The binder covers a stretch of β-strands and adjoining loops on an FMN-binding domain-containing protein from Fusobacteriaceae. This surface is rich in arginine and lysine, with some acidic and nonpolar side chains among them. The binder is a nanobody, numbered sequentially along its chain. All structures and binding effects here come from computation, with nothing measured at the bench.

Target: MKKILIVVGILSGISAFAADHRDGTYRGVFVSGQETQTEVQFKLKNDIVSNTRFRTLQYKGKNYLKDKNLENIKNEYLAALKATEGKNINDAKEMLYSPEKIEMAGATVRASKIRAAMQNALNSGVYKPDNK

Starting nanobody: QVQLVETGGGLVQAGGSLRLSCAASGNISDLIEMGWYRQAPGKQRELVAAIADDGFIDYADSVQGRFTISRDNAKNAVYLQMNSLTPEDTAVYFCNAETERPRGRIRYIPYWGQGTQVTVSS

Structure prediction before any mutation:
């Protein structure tokens, strides 16, 4: 009795393997000098990225999120960030190392800021609002 | 300074509905996001729903499909329509707003309402 059914049960348990990161909303930054140039927010569920957005996107005082003359630059950043959706977080970071697969001007430097902000978010853990 | 005034909490039976309202006043020109968080006794405050000035919306998984957030930019108000309520939705609900900071390391500034009790009886 005792034999093959137990092995099948073990295999079924493998499919329930937990994610490496807690599920929730993450916020992370890339800072250069005294300037937060990139802040990202995203959701992780079973390590899968979703619901991404920039909360801050600026360079040397130029606010790419608010300045209509910089909308093309904003849209290039946003395309790179949106390309992470649906991927495992590790695959998303790996994609951002390969900027030639992303249609983004200056992709090496700009993708590295997104990647750094995402890693900073992982290091910080699930976002918990300050209620003071 | 931003002040948030919440209304619409109360007692409701399971399966029922409530609508929460929150109006922002004060230095509101830099508001970039408004939303709702909730806190049950002995638990951490958690996101329920948020809506940003660019139209981005986020819901907690536990309320997706049952709750709807909306915003009236002319009134600087946010609303939470809560349908199909269950006892697990019982909590104090806090309105939240965030303003954009100037350049620098400092992130957005959060503001909180006083909270409104929602109690869902079985």
């Amino acid at each position: 009795m005792k034999k093959i059914l137990i092995v099948v049960g073990i295999l079924s348990g493998i499919s329930a393997f937990a994610a490496d990161h807690r599920d929730g909303t993450y916020r992370g930054v890339f800072v250069s000098g005294q300037e937060t140039q990139t802040e990202v927010q995203f959701k992780l569920k079973n390590d899968i990225v979703s619901n991404t957005r920039f909360r801050t996107l600026q360079y040397k005082g130029k606010n790419y999120l608010k300045d209509k003359n910089l909308e093309n630059i904003k849209n290039e950043y946003l395309a790179a960030l949106k390309a992470t959706e649906g991927k495992n977080i590790n695959d998303a970071k790996e994609m951002l190392y390969s900027p030639e697969k992303i249609e983004m001007a200056g992709a090496t430097v700009r993708a590295s800021k997104i990647r750094a902000a995402m890693q900073n978010a992982l290091n910080s853990g699930v976002y918990k609002p300050d209620n003071k | 300074q931003v002040q948030l005034v919440e209304t619409g909490g109360g007692l409701v039976q399971a399966g029922g509905s409530l609508r929460l309202s929150c109006a922002a006043s004060g230095n509101i020109s830099d508001l970039i996001e408004m939303g709702w968080y909730r806190q049950a006794p002995g638990k951490q405050r958690e996101l329920v729903a948020a809506i940003a000035d660019d139209g981005f919306i986020d819901y907690a998984d536990s309320v997706q499909g049952r709750f709807t957030i909306s915003r009236d930019n002319a009134k600087n108000a946010v609303y939470l329509q809560m349908n199909s309520l269950t006892p697990e939705d019982t909590a104090v609900y806090f309105c939240n707003a965030e303003t954009e900071r100037p350049r620098g390391r400092i992130r957005y500034i959060p503001y909180w309402g006083q909270g409104t009790q929602v109690t869902v009886s079985s």

Each trial alters the incumbent, the best design so far, and is judged against it. Changes always refer to binder residues.

Trial 1. What does Y59S, in CDR2, do?

Result: The change is predicted to be harmless, with no clear gain, so the incumbent stays. Tyrosine and serine both hydrogen-bond to target K43 through their backbone, which probably makes the ring dispensable.

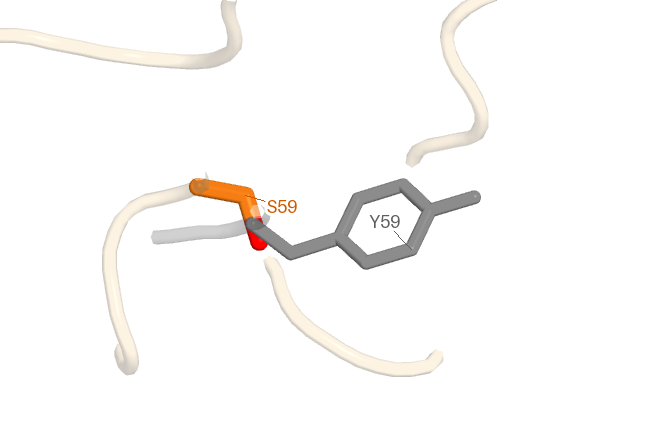
Y59S, with no target residue near enough to draw; close-ups show old side chains in gray, new ones in orange and target residues in blue. Only one of the repeated predictions is pictured each time, with dashes for its possible hydrogen bonds; the text follows the consensus of the predictions, so the two can differ.

Trial 2. How does R105D fare in CDR3?

Result: Predicted binding is weaker, and Y59's neighbor in the list of tests is dropped too. The arginine lies against target V31 and Q34 and forms hydrogen bonds with G33, Q34 and T36, all involving backbone atoms. The variant cannot be placed reliably. A short acid plausibly lacks the reach and nonpolar length to lie along this patch.

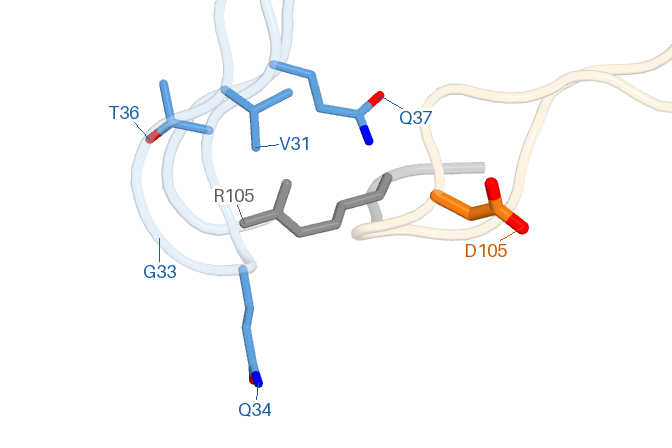
R105D beside target V31, G33, Q34, T36 and Q37.

Trial 3. What follows from E33R in CDR1?

Result: It is predicted to be harmful and is discarded. Binder E33 forms salt bridges with a cluster of target arginines, R27, R53 and R55. No dependable arrangement emerges with arginine in its place, presumably because attraction gives way to repulsion.

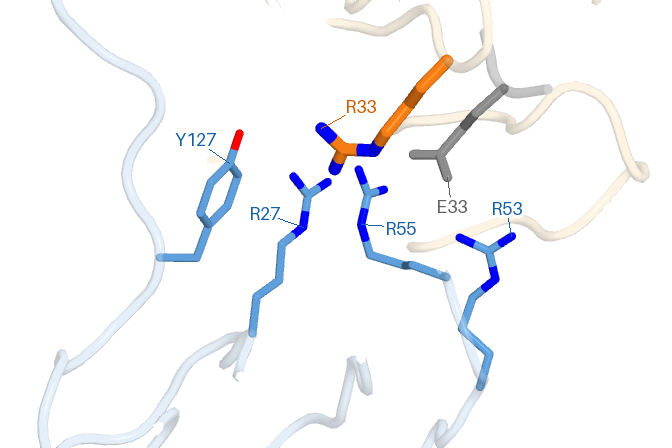
E33R with target R27, R53, R55 and Y127.

Trial 4. What about isoleucine at the same position, E33I?

Result: Predicted binding is much weaker, so glutamate stays. The model finds no convincing complex. Isoleucine cannot replace the salt bridges, and likely leaves the target's arginines without a countercharge.

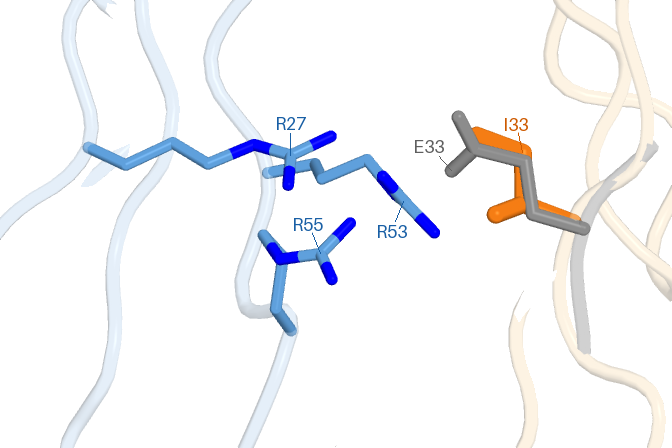
E33I, laid onto the earlier design's pose, with target R27, R53 and R55.

Trial 5. And leucine, E33L?

Result: This too is predicted to be very harmful and is rejected. Placement against the arginines is again uncertain. Two different nonpolar shapes fare alike, pointing to the missing charge, though the contacts do not explain why both do worse than arginine.

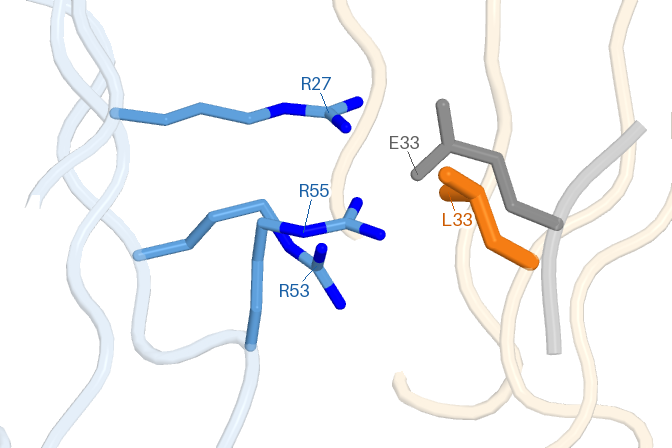
E33L with target R27, R53 and R55.

Trial 6. What happens when I57V and D58S in CDR2 are combined with Y108Q in CDR3?

Result: Together they weaken predicted binding, and none is kept. In the incumbent, I57 only grazes target N51, while D58 forms a salt bridge with K43 and a hydrogen bond with N51. Binder Y108 rests on target R55 and hydrogen-bonds to R55 and T56. The variant has no trustworthy pose, and no single change can be blamed.

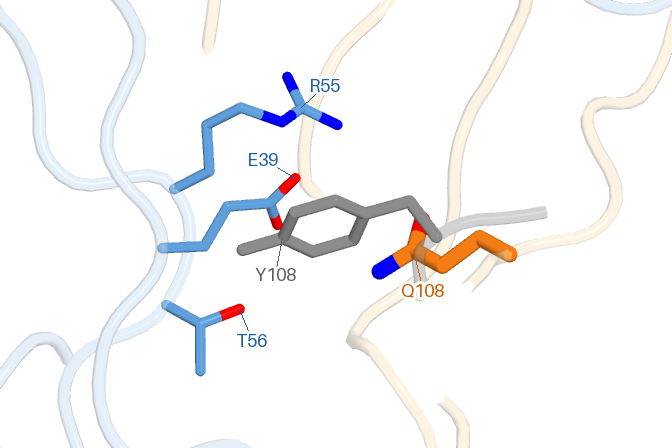
Y108Q with target E39, R55 and T56.

Trial 7. What is the effect of E33D in CDR1?

Result: Predicted binding is much stronger, and this design becomes the incumbent. Aspartate keeps the salt bridges to target R27, R53 and R55, but the binder shifts. Its I57 backbone now hydrogen-bonds to target N51, D58 hydrogen-bonds to T25, and D61 packs against K45, while Y108 loses its hold on R55 and T56. The shorter acid may satisfy the same arginines while letting the rest of the nanobody sit better.

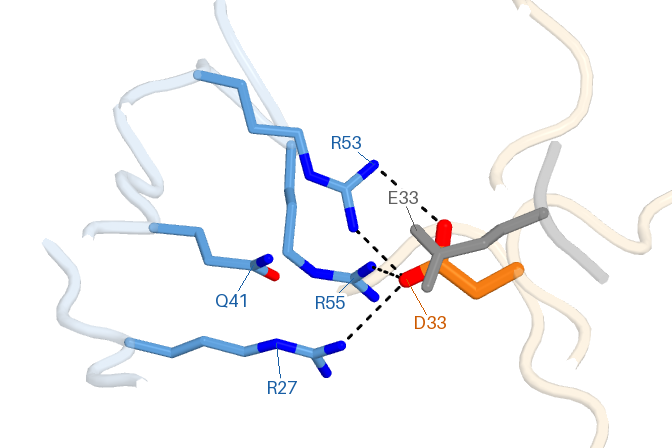
E33D with target R27, Q41, R53 and R55.

Trial 8. How does Y108V, in CDR3, compare?

Result: The change is predicted to be helpful and is carried forward. The tyrosine has no stable contact in the incumbent, and valine only brushes target E39 and R55. Elsewhere, binder I32 settles against target R55 and binder R101 against V29 and E39, although D61 stops packing against K45. Removing an idle ring may give nearby residues room to approach.

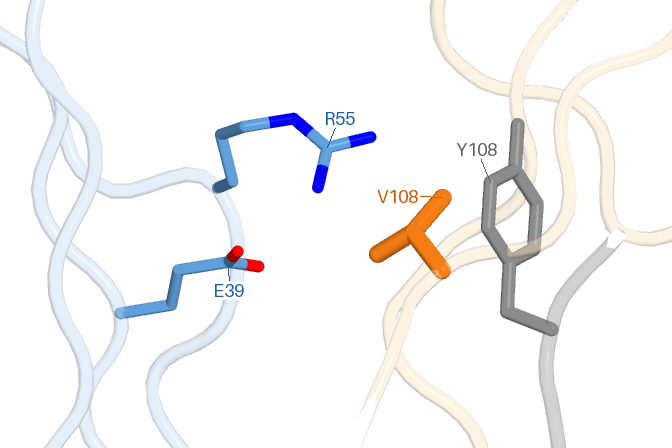
Y108V with target E39 and R55, the old binder laid onto the new pose.

Trial 9. What does E98D do in CDR3?

Result: Predicted binding weakens, so E98 remains. Glutamate forms a salt bridge with target R27 and both packs against and hydrogen-bonds to Y127. Aspartate pairs with R27 and R55 but gives up Y127. The binder moves, gaining framework packing against target Y127, K128 and P129. It loses the backbone hydrogen bonds from its I57 to N51 and its T99 to R55, along with the salt bridge from its E100 to K66. Here the longer acid seems to support the better register.

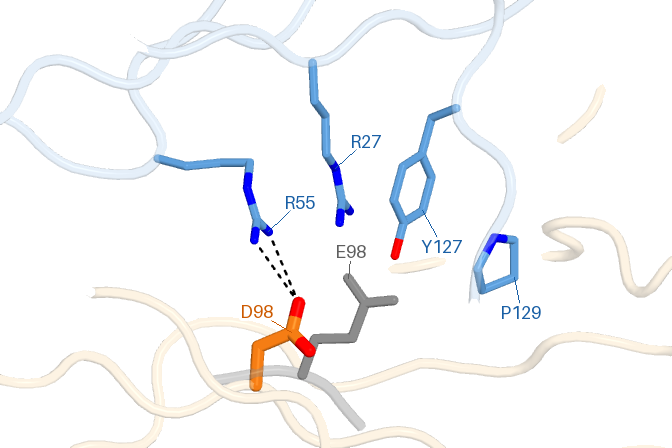
E98D with target R27, R55, Y127 and P129.

Trial 10. What happens with D33E, now that V108 is present?

Result: The reversal is predicted to be very harmful, and aspartate stays. Either acid bridges to target R27, R53 and R55. With glutamate, binder E98 gains a salt bridge to R55, but binder I32, Q44 and F56 lose contacts with target R55, K128 and T52, respectively. As in trial 7, side-chain length appears to govern the surrounding fit.

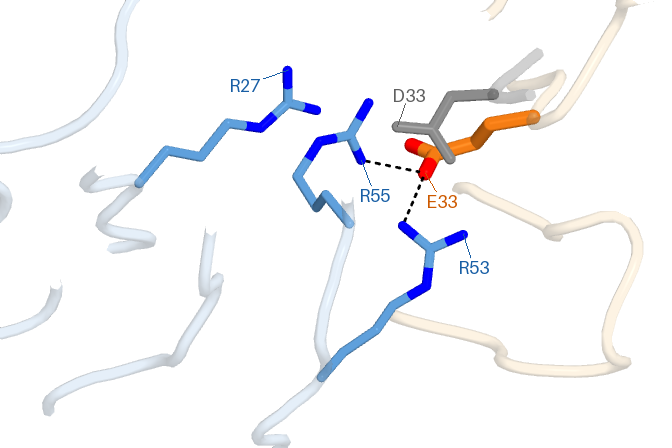
D33E with target R27, R53 and R55.

Trial 11. How does F56Q fare in CDR2?

Result: Weaker binding is predicted, and phenylalanine is retained. Its ring lies across target N51, T52 and R53. Glutamine still touches R53 and hydrogen-bonds to the backbone of N51 and T52. Those bonds and some new contacts elsewhere apparently do not make up for a broad aromatic face.

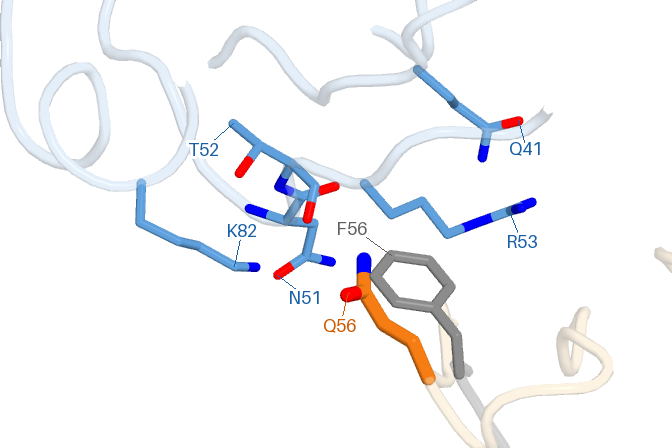
F56Q with target Q41, N51, T52, R53 and K82.

Trial 12. What about its neighbor, with I57L?

Result: Predicted binding is about the same, and the incumbent stands. Both residues hydrogen-bond to target N51 through the backbone, which likely explains the tolerance. Binder I32 loses its packing against target R55 at no evident cost.

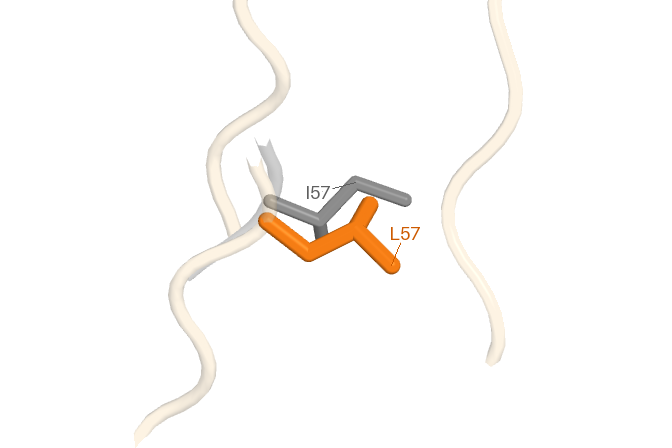
I57L, with no target residue close enough to draw.

Trial 13. What comes of I57D in CDR2 with R101K and G104N in CDR3?

Result: The set is predicted to be harmful and is dropped. Binder D57 keeps the backbone bond to target N51. Binder R101 lies against target V29, Q37 and E39, whereas lysine only skims V29 and E39. Asparagine at 104 packs against Q34, which glycine hardly reaches. The lost arginine packing could matter, but this trial cannot separate the changes.

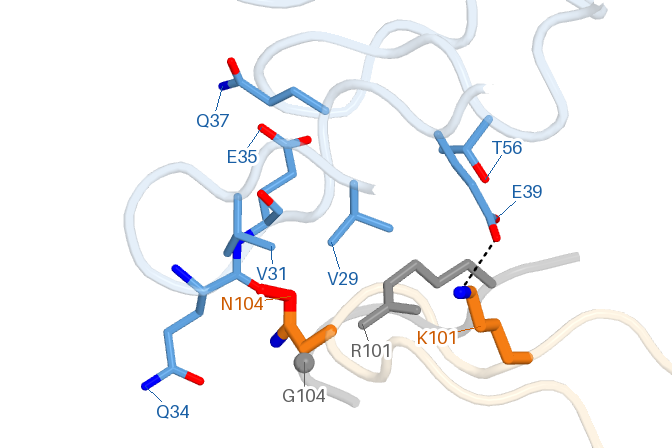
R101K and G104N with target V29, V31, Q34, E35, Q37, E39 and T56.

Trial 14. How do I32K in CDR1, I57L in CDR2 and R103F in CDR3 act together?

Result: Predicted binding is stronger, and all three enter the incumbent. Position 103 trades a hydrogen bond to the backbone of target G61 for packing against E35, and L57 keeps the backbone bond to N51. Position 32 gives up packing against target R55 and puts a positive charge near R53, which looks unfavorable. Binder D61 and R101 gain packing against target K45 and T36, respectively, while D58 loses its bonds to K43 and N51. I57L alone makes no clear difference, but the contacts do not reveal which change, or combination, earns the gain.

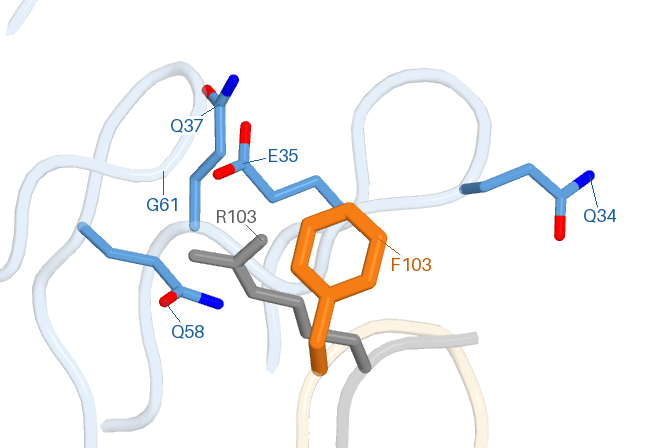
R103F with target Q34, E35, Q37, Q58 and G61.

Trial 15. What is the effect of D33I in CDR1 with F103G and R105F in CDR3?

Result: Predicted binding is far weaker, so the incumbent holds. The changes remove the acid facing target R27, R53 and R55, the ring against E35 and the arginine against V31. The resulting complex is too uncertain to interpret. Trial 4 makes isoleucine at 33 a likely contributor, though the other changes may share the blame.

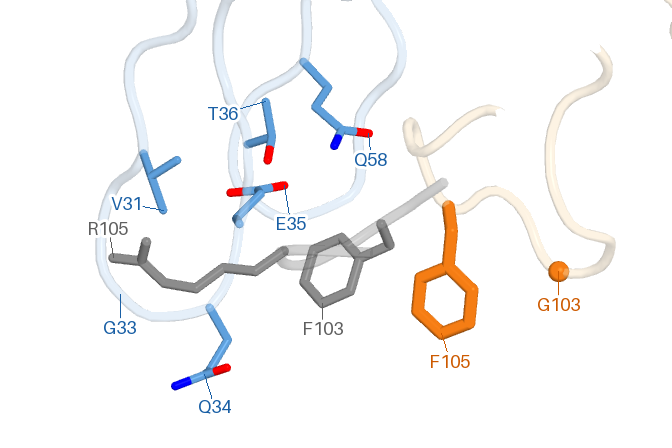
R105F and F103G, laid onto the earlier design's pose, with target V31, G33, Q34, E35, T36 and Q58.

The best design overall comes from trial 14 and carries I32K, E33D, I57L, R103F and Y108V. Its interface is modelled with confidence, and its predicted binding is much stronger than that of the starting nanobody.

Final nanobody: QVQLVETGGGLVQAGGSLRLSCAASGNISDLKDMGWYRQAPGKQRELVAAIADDGFLDYADSVQGRFTISRDNAKNAVYLQMNSLTPEDTAVYFCNAETERPFGRIRVIPYWGQGTQVTVSS

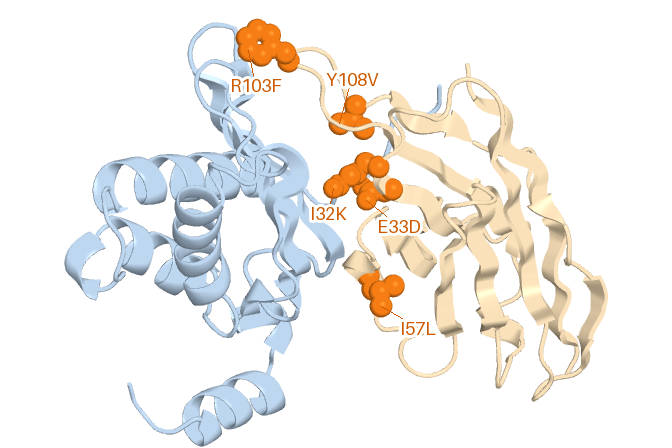
The final complex, with the target in pale blue, the binder in pale orange and side chains that differ from the start as orange spheres.

Above all, the predictions favor an acid at binder position 33, facing target R27, R53 and R55, with aspartate well ahead of glutamate. At 98 they favor the longer glutamate, which reaches both R27 and Y127. They also prefer phenylalanine to glutamine at 56, over target N51 to R53, arginine to aspartate at 105, beside V31, and valine to tyrosine at 108 once D33 is in place.

Positions 57 and 59 bond through the backbone and tolerate leucine and serine, respectively. K32 and F103 are supported only as part of a combination. Around this core, the modelled interface pairs binder D61 with target K43 and K45, E100 with K66, R101 with E39 and R107 with D130, while framework Y37 and W112 rest on P129, though none of these is tested alone. The predictions argue against a positive or nonpolar side chain at 33, and against treating aspartate and glutamate as interchangeable.